Mutating an antibody Fv against a fatty-acid binding protein domain

The target was a cytosolic fatty-acid binding proteins domain-containing protein from Plakobranchidae.

Target sequence: MEALHGKWKLDKSKNINVEEFLTAQGYPQDLVAQVSASEGTFEATPDNGKTRVVITSSGQPSTSHLVTLDEPFQLSTPEGIVLTCKCTLEGQGRFREHYSNAAQGVEFTTVREVKGKTMKTETTAKGGCMTQVFNKV

Starting Fv, numbered sequentially along each of VH and VL: VH: EVQLVESGGGLVQPGGSLRLSCAASGFTVSSYVMHWVRQAPGKGLEWVGALYLMDFTYYNSNLKSRFTISRDTSKNTVYLQMNSLRAEDTAVYYCARDMGLLAPAGMAYWGQGTLVTVSS VL: DIQMTQSPSSLSASVGDRVTITCRASESVKDRLSWYQQKPGKAPKLLIYNADDLKSGVPSRFSGSGSGTDFTLTISSLQPEDFATYYCKQYYPDTHTFGQGTKVEIK

A model of the two together, with the target as the first chain:
Amino acid sequence: MEALHGKWKLDKSKNINVEEFLTAQGYPQDLVAQVSASEGTFEATPDNGKTRVVITSSGQPSTSHLVTLDEPFQLSTPEGIVLTCKCTLEGQGRFREHYSNAAQGVEFTTVREVKGKTMKTETTAKGGCMTQVFNKV
Amino acid sequence: EVQLVESGGGLVQPGGSLRLSCAASGFTVSSYVMHWVRQAPGKGLEWVGALYLMDFTYYNSNLKSRFTISRDTSKNTVYLQMNSLRAEDTAVYYCARDMGLLAPAGMAYWGQGTLVTVSS
Amino acid sequence: DIQMTQSPSSLSASVGDRVTITCRASESVKDRLSWYQQKPGKAPKLLIYNADDLKSGVPSRFSGSGSGTDFTLTISSLQPEDFATYYCKQYYPDTHTFGQGTKVEIK
């Protein structure tokens, strides 16, 4: 988890298939447009043997959750969706994150990889894949 | 115990207006995609429109100019405002809650419907 | 709006038969398709969402398949309680459209 420590800002110019992915997941086009226009940050800090992750998006409340590798945990999105989450280490600075809520028909996987001051995410679900890039600030 | 109860149906003259109500219990209406669906006597289902999170609304393109969906979160109620009513608007009108929060997936909960009759 | 065409419009079948109902979209709806059952005088009941995901509590004899424009609902062994009208509905991306319905009758 140390590779993730710090604050990271979304570089929207390097988004790949983000709007197409959200549309395929069934999100309304007005929400897809709002998300595409938003600024976002990811911040990870150590917290009593765990890692605290804080995520911000323009015009939305921030979210905060505690992560322990290989241990399931729950998080709530700003919209109030409860996801069951698990993060596993796959290699140097490379993490696989699985998210689900079976009652809501939600399931997706994010691969997060840090190389220097760049963090790349690839999110895959039924119907598509999207890529986002964050820069360390 | 999710429950949806439609009301406000009845007889209305062509060109008139009517507001239907869908009172919800067991959940908060602002947290789910909410739909209106109608069924003319002896006919199939027709989607009227939906109200999404953040008050985004989408409609059947043939009804968009005359029908409006809204909600009052303090009353936990969704409304369908129908204007310039025509004989072909005669139907049972159902309120339905989607199983999805952000994105629709399927209308898992339905009310019993309320009959609207448009006739001289 | 995307048009949905169901076939057949009606069919007759016996208990134990395998029943197949098809639905065709006028353009790709990805996997954003659901199936509903409706009995006379009742509100519809959700069977399948996202083309092939079975709703909790629905018997496993119901299954869905397809993607893009062509979709199928299958009842592997028809039961007496399955005589009803079935509807598909697309929901991609923002508007929803029901098919015309398929009435499944005994005999």

Every structure here was computed, and every effect on binding is a prediction drawn from the modelled interface, with nothing measured.

The first candidate was VH Y58H, in CDR-H2. The tyrosine lay against target P28 and hydrogen-bonded to the backbone of Q29 and D30, as well as to the D30 side chain. The mutation was predicted to be harmful, and the starting design remained the current lead. No reliable pose emerged. Histidine is polar and aromatic but shorter than tyrosine, so it probably could not reach the same partners.

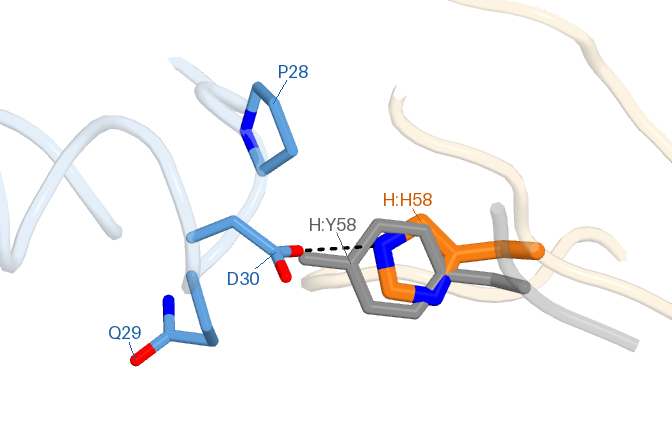
VH Y58H beside target P28, Q29 and D30, with the old side chain in gray, the new one in orange and target residues in blue. Throughout, dashed lines are the polar contacts of just the one model drawn; only those that persist from model to model count as bonds in the text.

VH L102M changed a CDR-H3 leucine that rested on target Y27, E79 and I81. It was predicted to be harmless but no better, and was not kept. Methionine held Y27 and E79 and lost I81, while VH L53 picked up target L31. One hydrophobic side chain seemed able to stand in for another here.

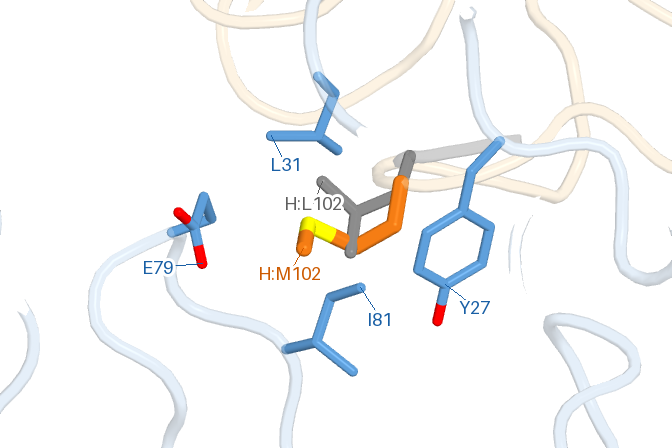
VH L102M with target Y27, L31, E79 and I81.

Next came VH F56M + VL N50A. The CDR-H2 phenylalanine packed against target D30 and L31, and the CDR-L2 asparagine made a backbone hydrogen bond to target K126. The modelled interface held about level, so the current lead stayed. VH M56 touched P28 and D30, and VL A50 kept the backbone bond, which evidently did not need the asparagine side chain. Elsewhere, VH L102 reached target L31, VL Y49 reached G105 and VL P93 reached T23, but VL D31 lost its salt bridge to K126. Gains and losses may have cancelled.

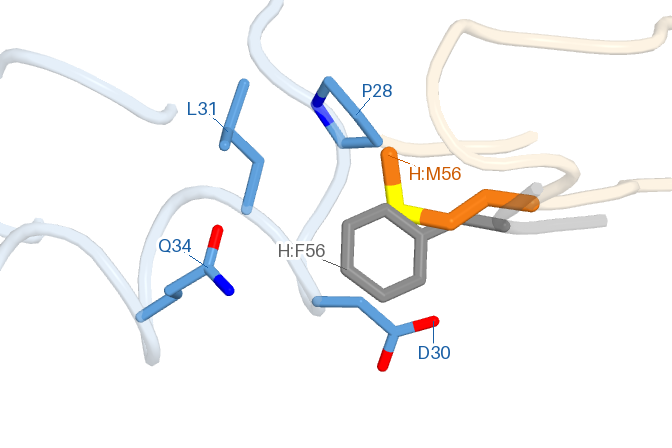
VH F56M with target P28, D30, L31 and Q34.

VH L53I moved the side-chain branch of a CDR-H2 residue that leaned on target E79. Predicted binding hardly changed, and the mutation was set aside. Isoleucine had no stable contact with the target, although VH L101 gained a backbone hydrogen bond to target Q104. Either the E79 contact was worth little or the new bond made up for it.

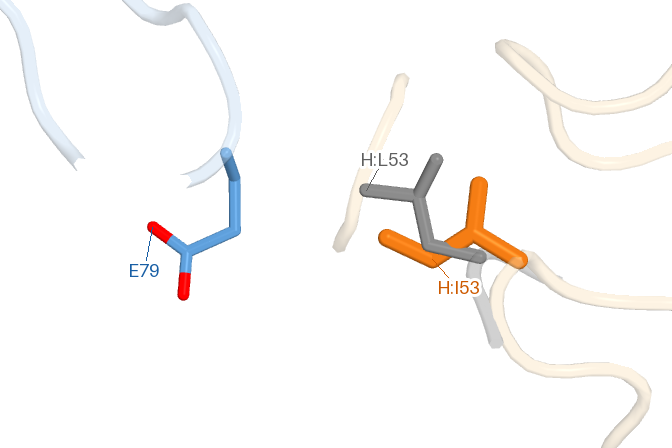
VH L53I with target E79.

VH Y58F removed just the hydroxyl from the tyrosine that engaged target P28, Q29 and D30. The modelled interface deteriorated sharply, and the candidate was dropped. It could not be placed on the target with confidence. Since phenylalanine retains the ring, the likely cause was the loss of the hydroxyl's hydrogen bonds.

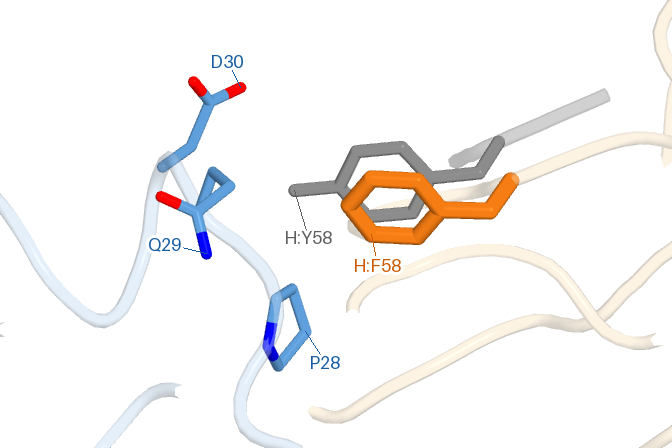
VH Y58F with target P28, Q29 and D30.

VH Y58S put a small hydroxyl-bearing residue at the same site, where the tyrosine ring covered target P28. This was predicted to be very harmful and was discarded, again without a dependable pose. Serine holds its hydroxyl close to the main chain, presumably too far from target Q29 and D30, and has no ring to lay on the proline.

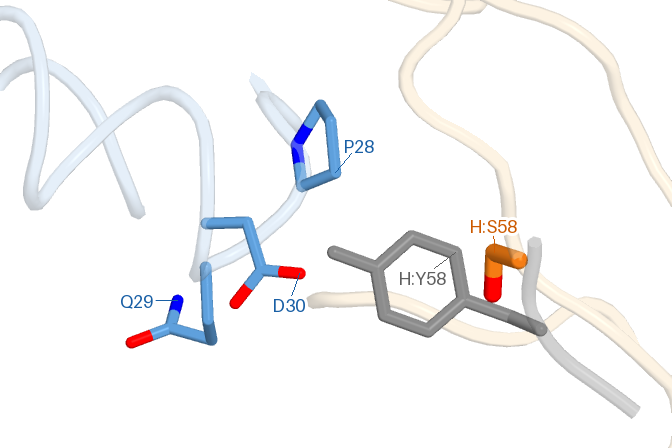
VH Y58S with target P28, Q29 and D30.

With VH Y58E, an acid replaced the tyrosine that was hydrogen-bonded to target D30. The modelled interface deteriorated severely, leaving the current lead in place. The pose was too uncertain to read, but a carboxylate would be expected to repel D30 and could not normally donate a hydrogen bond. Taken together, these substitutions suggested that the site needed both the ring and a donor at its far end.

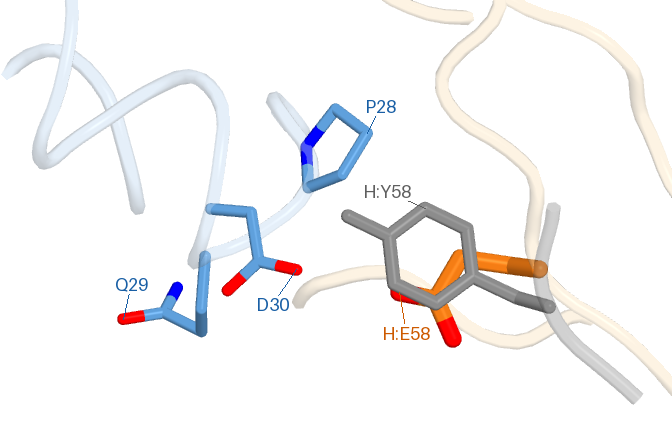
VH Y58E with target P28, Q29 and D30.

VL P93A altered a CDR-L3 proline that sat against target Q29. The prediction was that it would be harmful, and it was not adopted. There was no trustworthy pose to inspect. Proline restricts the backbone, so alanine may have loosened the loop that also presented VL Y92 and D94 to the target.

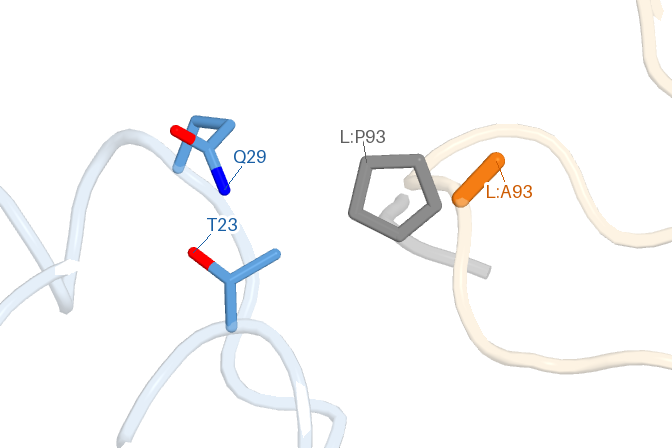
VL P93A with target T23 and Q29.

VH F56R put a positive charge in place of the ring lying on target D30 and L31. It was predicted to be strongly harmful and was rejected. No convincing pose was found. Arginine might have been expected to pair with D30, but the result suggested that nonpolar packing mattered more here than a complementary charge.

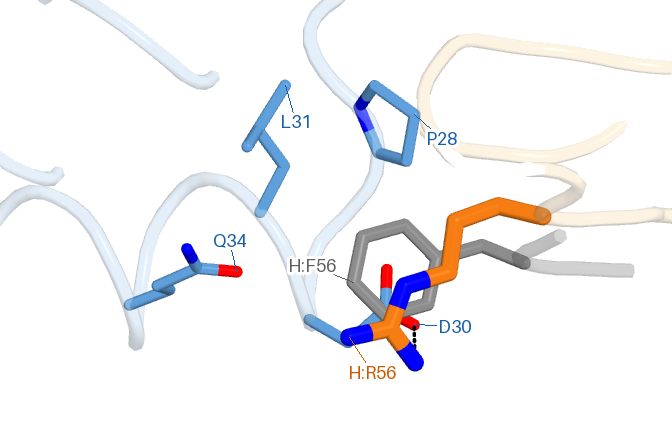
VH F56R with target P28, D30, L31 and Q34.

The next candidate combined VH D98E + VL P93K. The CDR-H3 aspartate had no lasting target contact, while the proline touched target Q29. The modelled interface deteriorated, and neither mutation was kept. VH E98 still made no steady contact, and VL K93 lay against T23 instead of Q29. New packing appeared between VH Y58 and target D30, VH P104 and G26, and VL R32 and A24. However, VH L101, L102 and A103 lost their contacts with target Q104, Y27 and G26, respectively. Losing the proline may again have been costly, though the glutamate could also have disturbed CDR-H3.

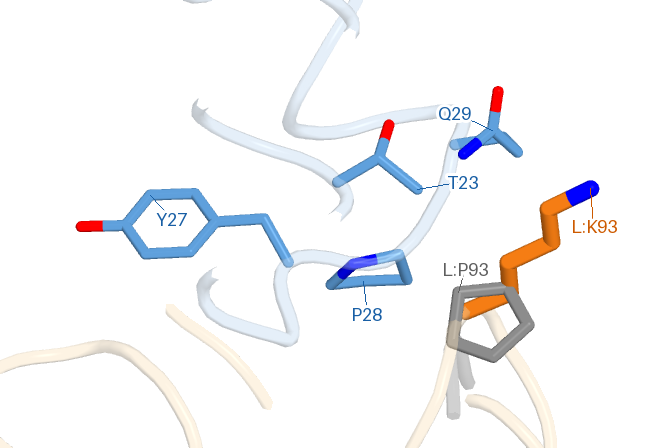
VL P93K with target T23, Y27, P28 and Q29.

VL K30R exchanged one basic residue for another in CDR-L1, where the lysine made no consistent contact with the target. This was predicted to be helpful, and the candidate became the current lead. Arginine packed against target A24. Its longer side chain and flat guanidinium group probably let it reach a surface that lysine had left unused.

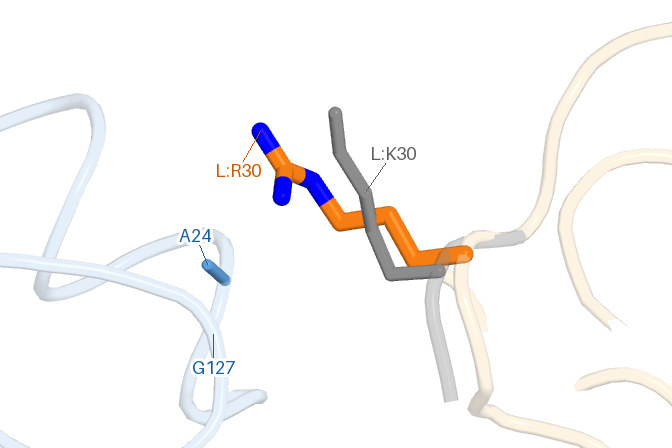
VL K30R with target A24 and G127.

On that background, VL D31F replaced the neighbouring aspartate, which formed a salt bridge with target K126. The modelled interface improved greatly, and this candidate took over as the current lead. Phenylalanine packed against target A24, K126 and G127, while VL R30 lost its contact with A24. VL D53 now formed a salt bridge to K126, VH M99 met target Q104, and VL Y49 met G105. The ring likely covered nonpolar surface, including the lysine's hydrocarbon stem, while the acids of CDR-L2 satisfied the charge. A salt bridge can be expendable when other partners are close by.

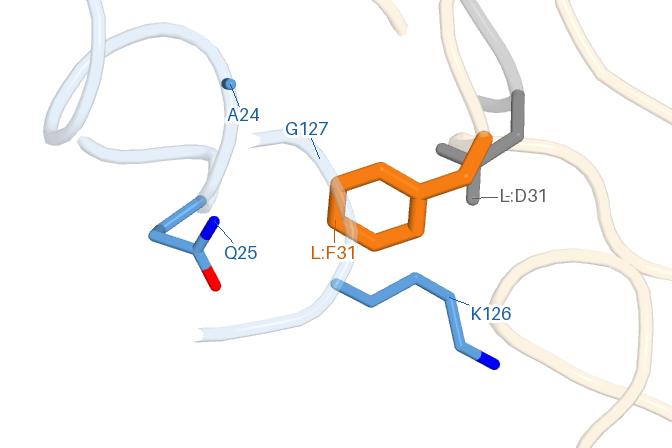
VL D31F with target A24, Q25, K126 and G127.

VH G100S added a small side chain to a CDR-H3 glycine that only grazed target Q104. The mutation was predicted to be harmless, with no real gain, and was left out. Serine touched Q104 just as lightly. VH L101 gained a backbone hydrogen bond to Q104, but VH M99 lost its packing there and VH A103 lost target Y27. The loop appeared to trade one set of contacts for another.

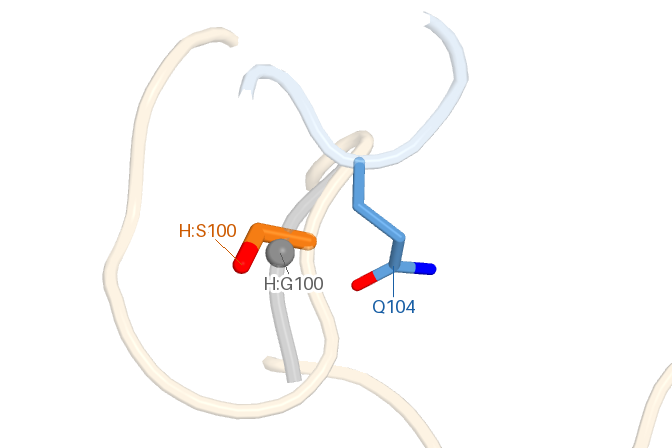
VH G100S with target Q104.

VH M54Y + F56L changed two CDR-H2 residues together. The methionine brushed target L31 and Q34, and the phenylalanine rested on D30 and L31. The pair was predicted to be helpful, and both mutations joined the two in VL to make a new current lead. VH Y54 packed against target L31, and VH L56 covered P28 as well as D30 and L31, although VH A103 lost target Y27. A larger residue at 54 and a smaller, still nonpolar one at 56 may have fitted this patch more closely. Neither was tested alone, so the credit could not be divided.

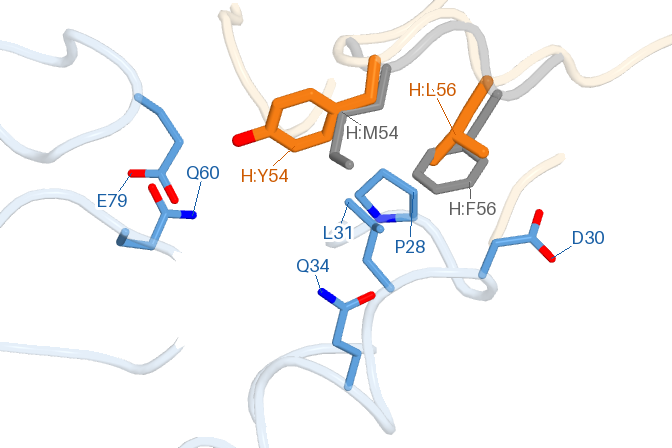
VH M54Y + F56L with target P28, D30, L31, Q34, Q60 and E79.

VH L102V shortened the CDR-H3 leucine, which in the current lead lay against target Y27 and P28. The modelled interface was essentially as good as before, and leucine was retained. Valine touched Y27, E79 and I81. As with methionine, the contact with Y27 survived, suggesting that this site tolerated hydrophobic side chains of several shapes.

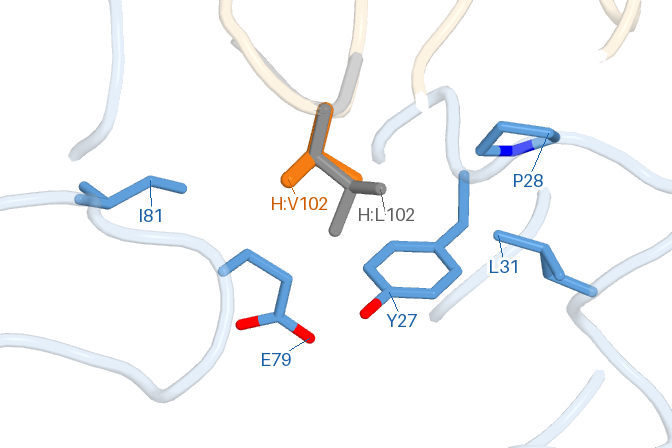
VH L102V with target Y27, P28, L31, E79 and I81.

The best design overall carried VH M54Y + F56L and VL K30R + D31F. Its modelled interface was confident and much improved over the start.

Final sequence: VH: EVQLVESGGGLVQPGGSLRLSCAASGFTVSSYVMHWVRQAPGKGLEWVGALYLYDLTYYNSNLKSRFTISRDTSKNTVYLQMNSLRAEDTAVYYCARDMGLLAPAGMAYWGQGTLVTVSS VL: DIQMTQSPSSLSASVGDRVTITCRASESVRFRLSWYQQKPGKAPKLLIYNADDLKSGVPSRFSGSGSGTDFTLTISSLQPEDFATYYCKQYYPDTHTFGQGTKVEIK

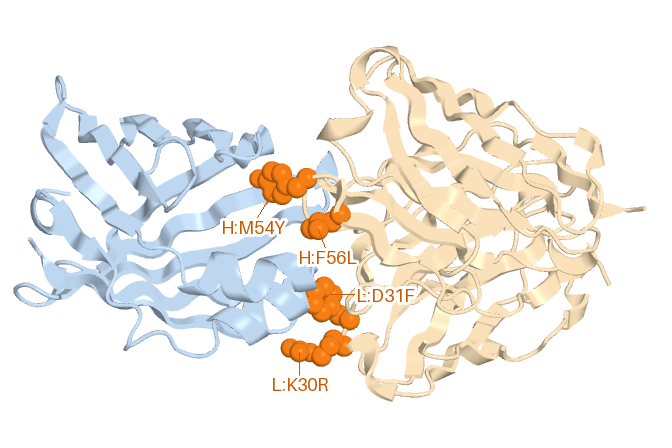
The whole final complex, with the target in pale blue, the binder in pale orange and the side chains that differ from the start as orange spheres.

Against target P28 to L31, the predictions favor tyrosine at VH 58, with its ring on P28 and its hydroxyl bonding to D30. They also favor nonpolar packing at VH 56, best seen with leucine alongside VH Y54, and proline at VL 93, where it and VL D94 meet target Q29. Over target Y27, a medium-sized hydrophobic residue at VH 102 appears sufficient.

Around target A24, K126 and G127, the predictions favor phenylalanine at VL 31 and arginine at VL 30, which in the final model hydrogen-bonded to the G127 backbone. The acids VL D52 and D53 pair with the charge of K126. The changes tried at VH 53 and 100 offered no predicted gain. Those the predictions disfavor are replacing VH Y58, even with phenylalanine, putting arginine at VH 56, and giving up the proline at VL 93.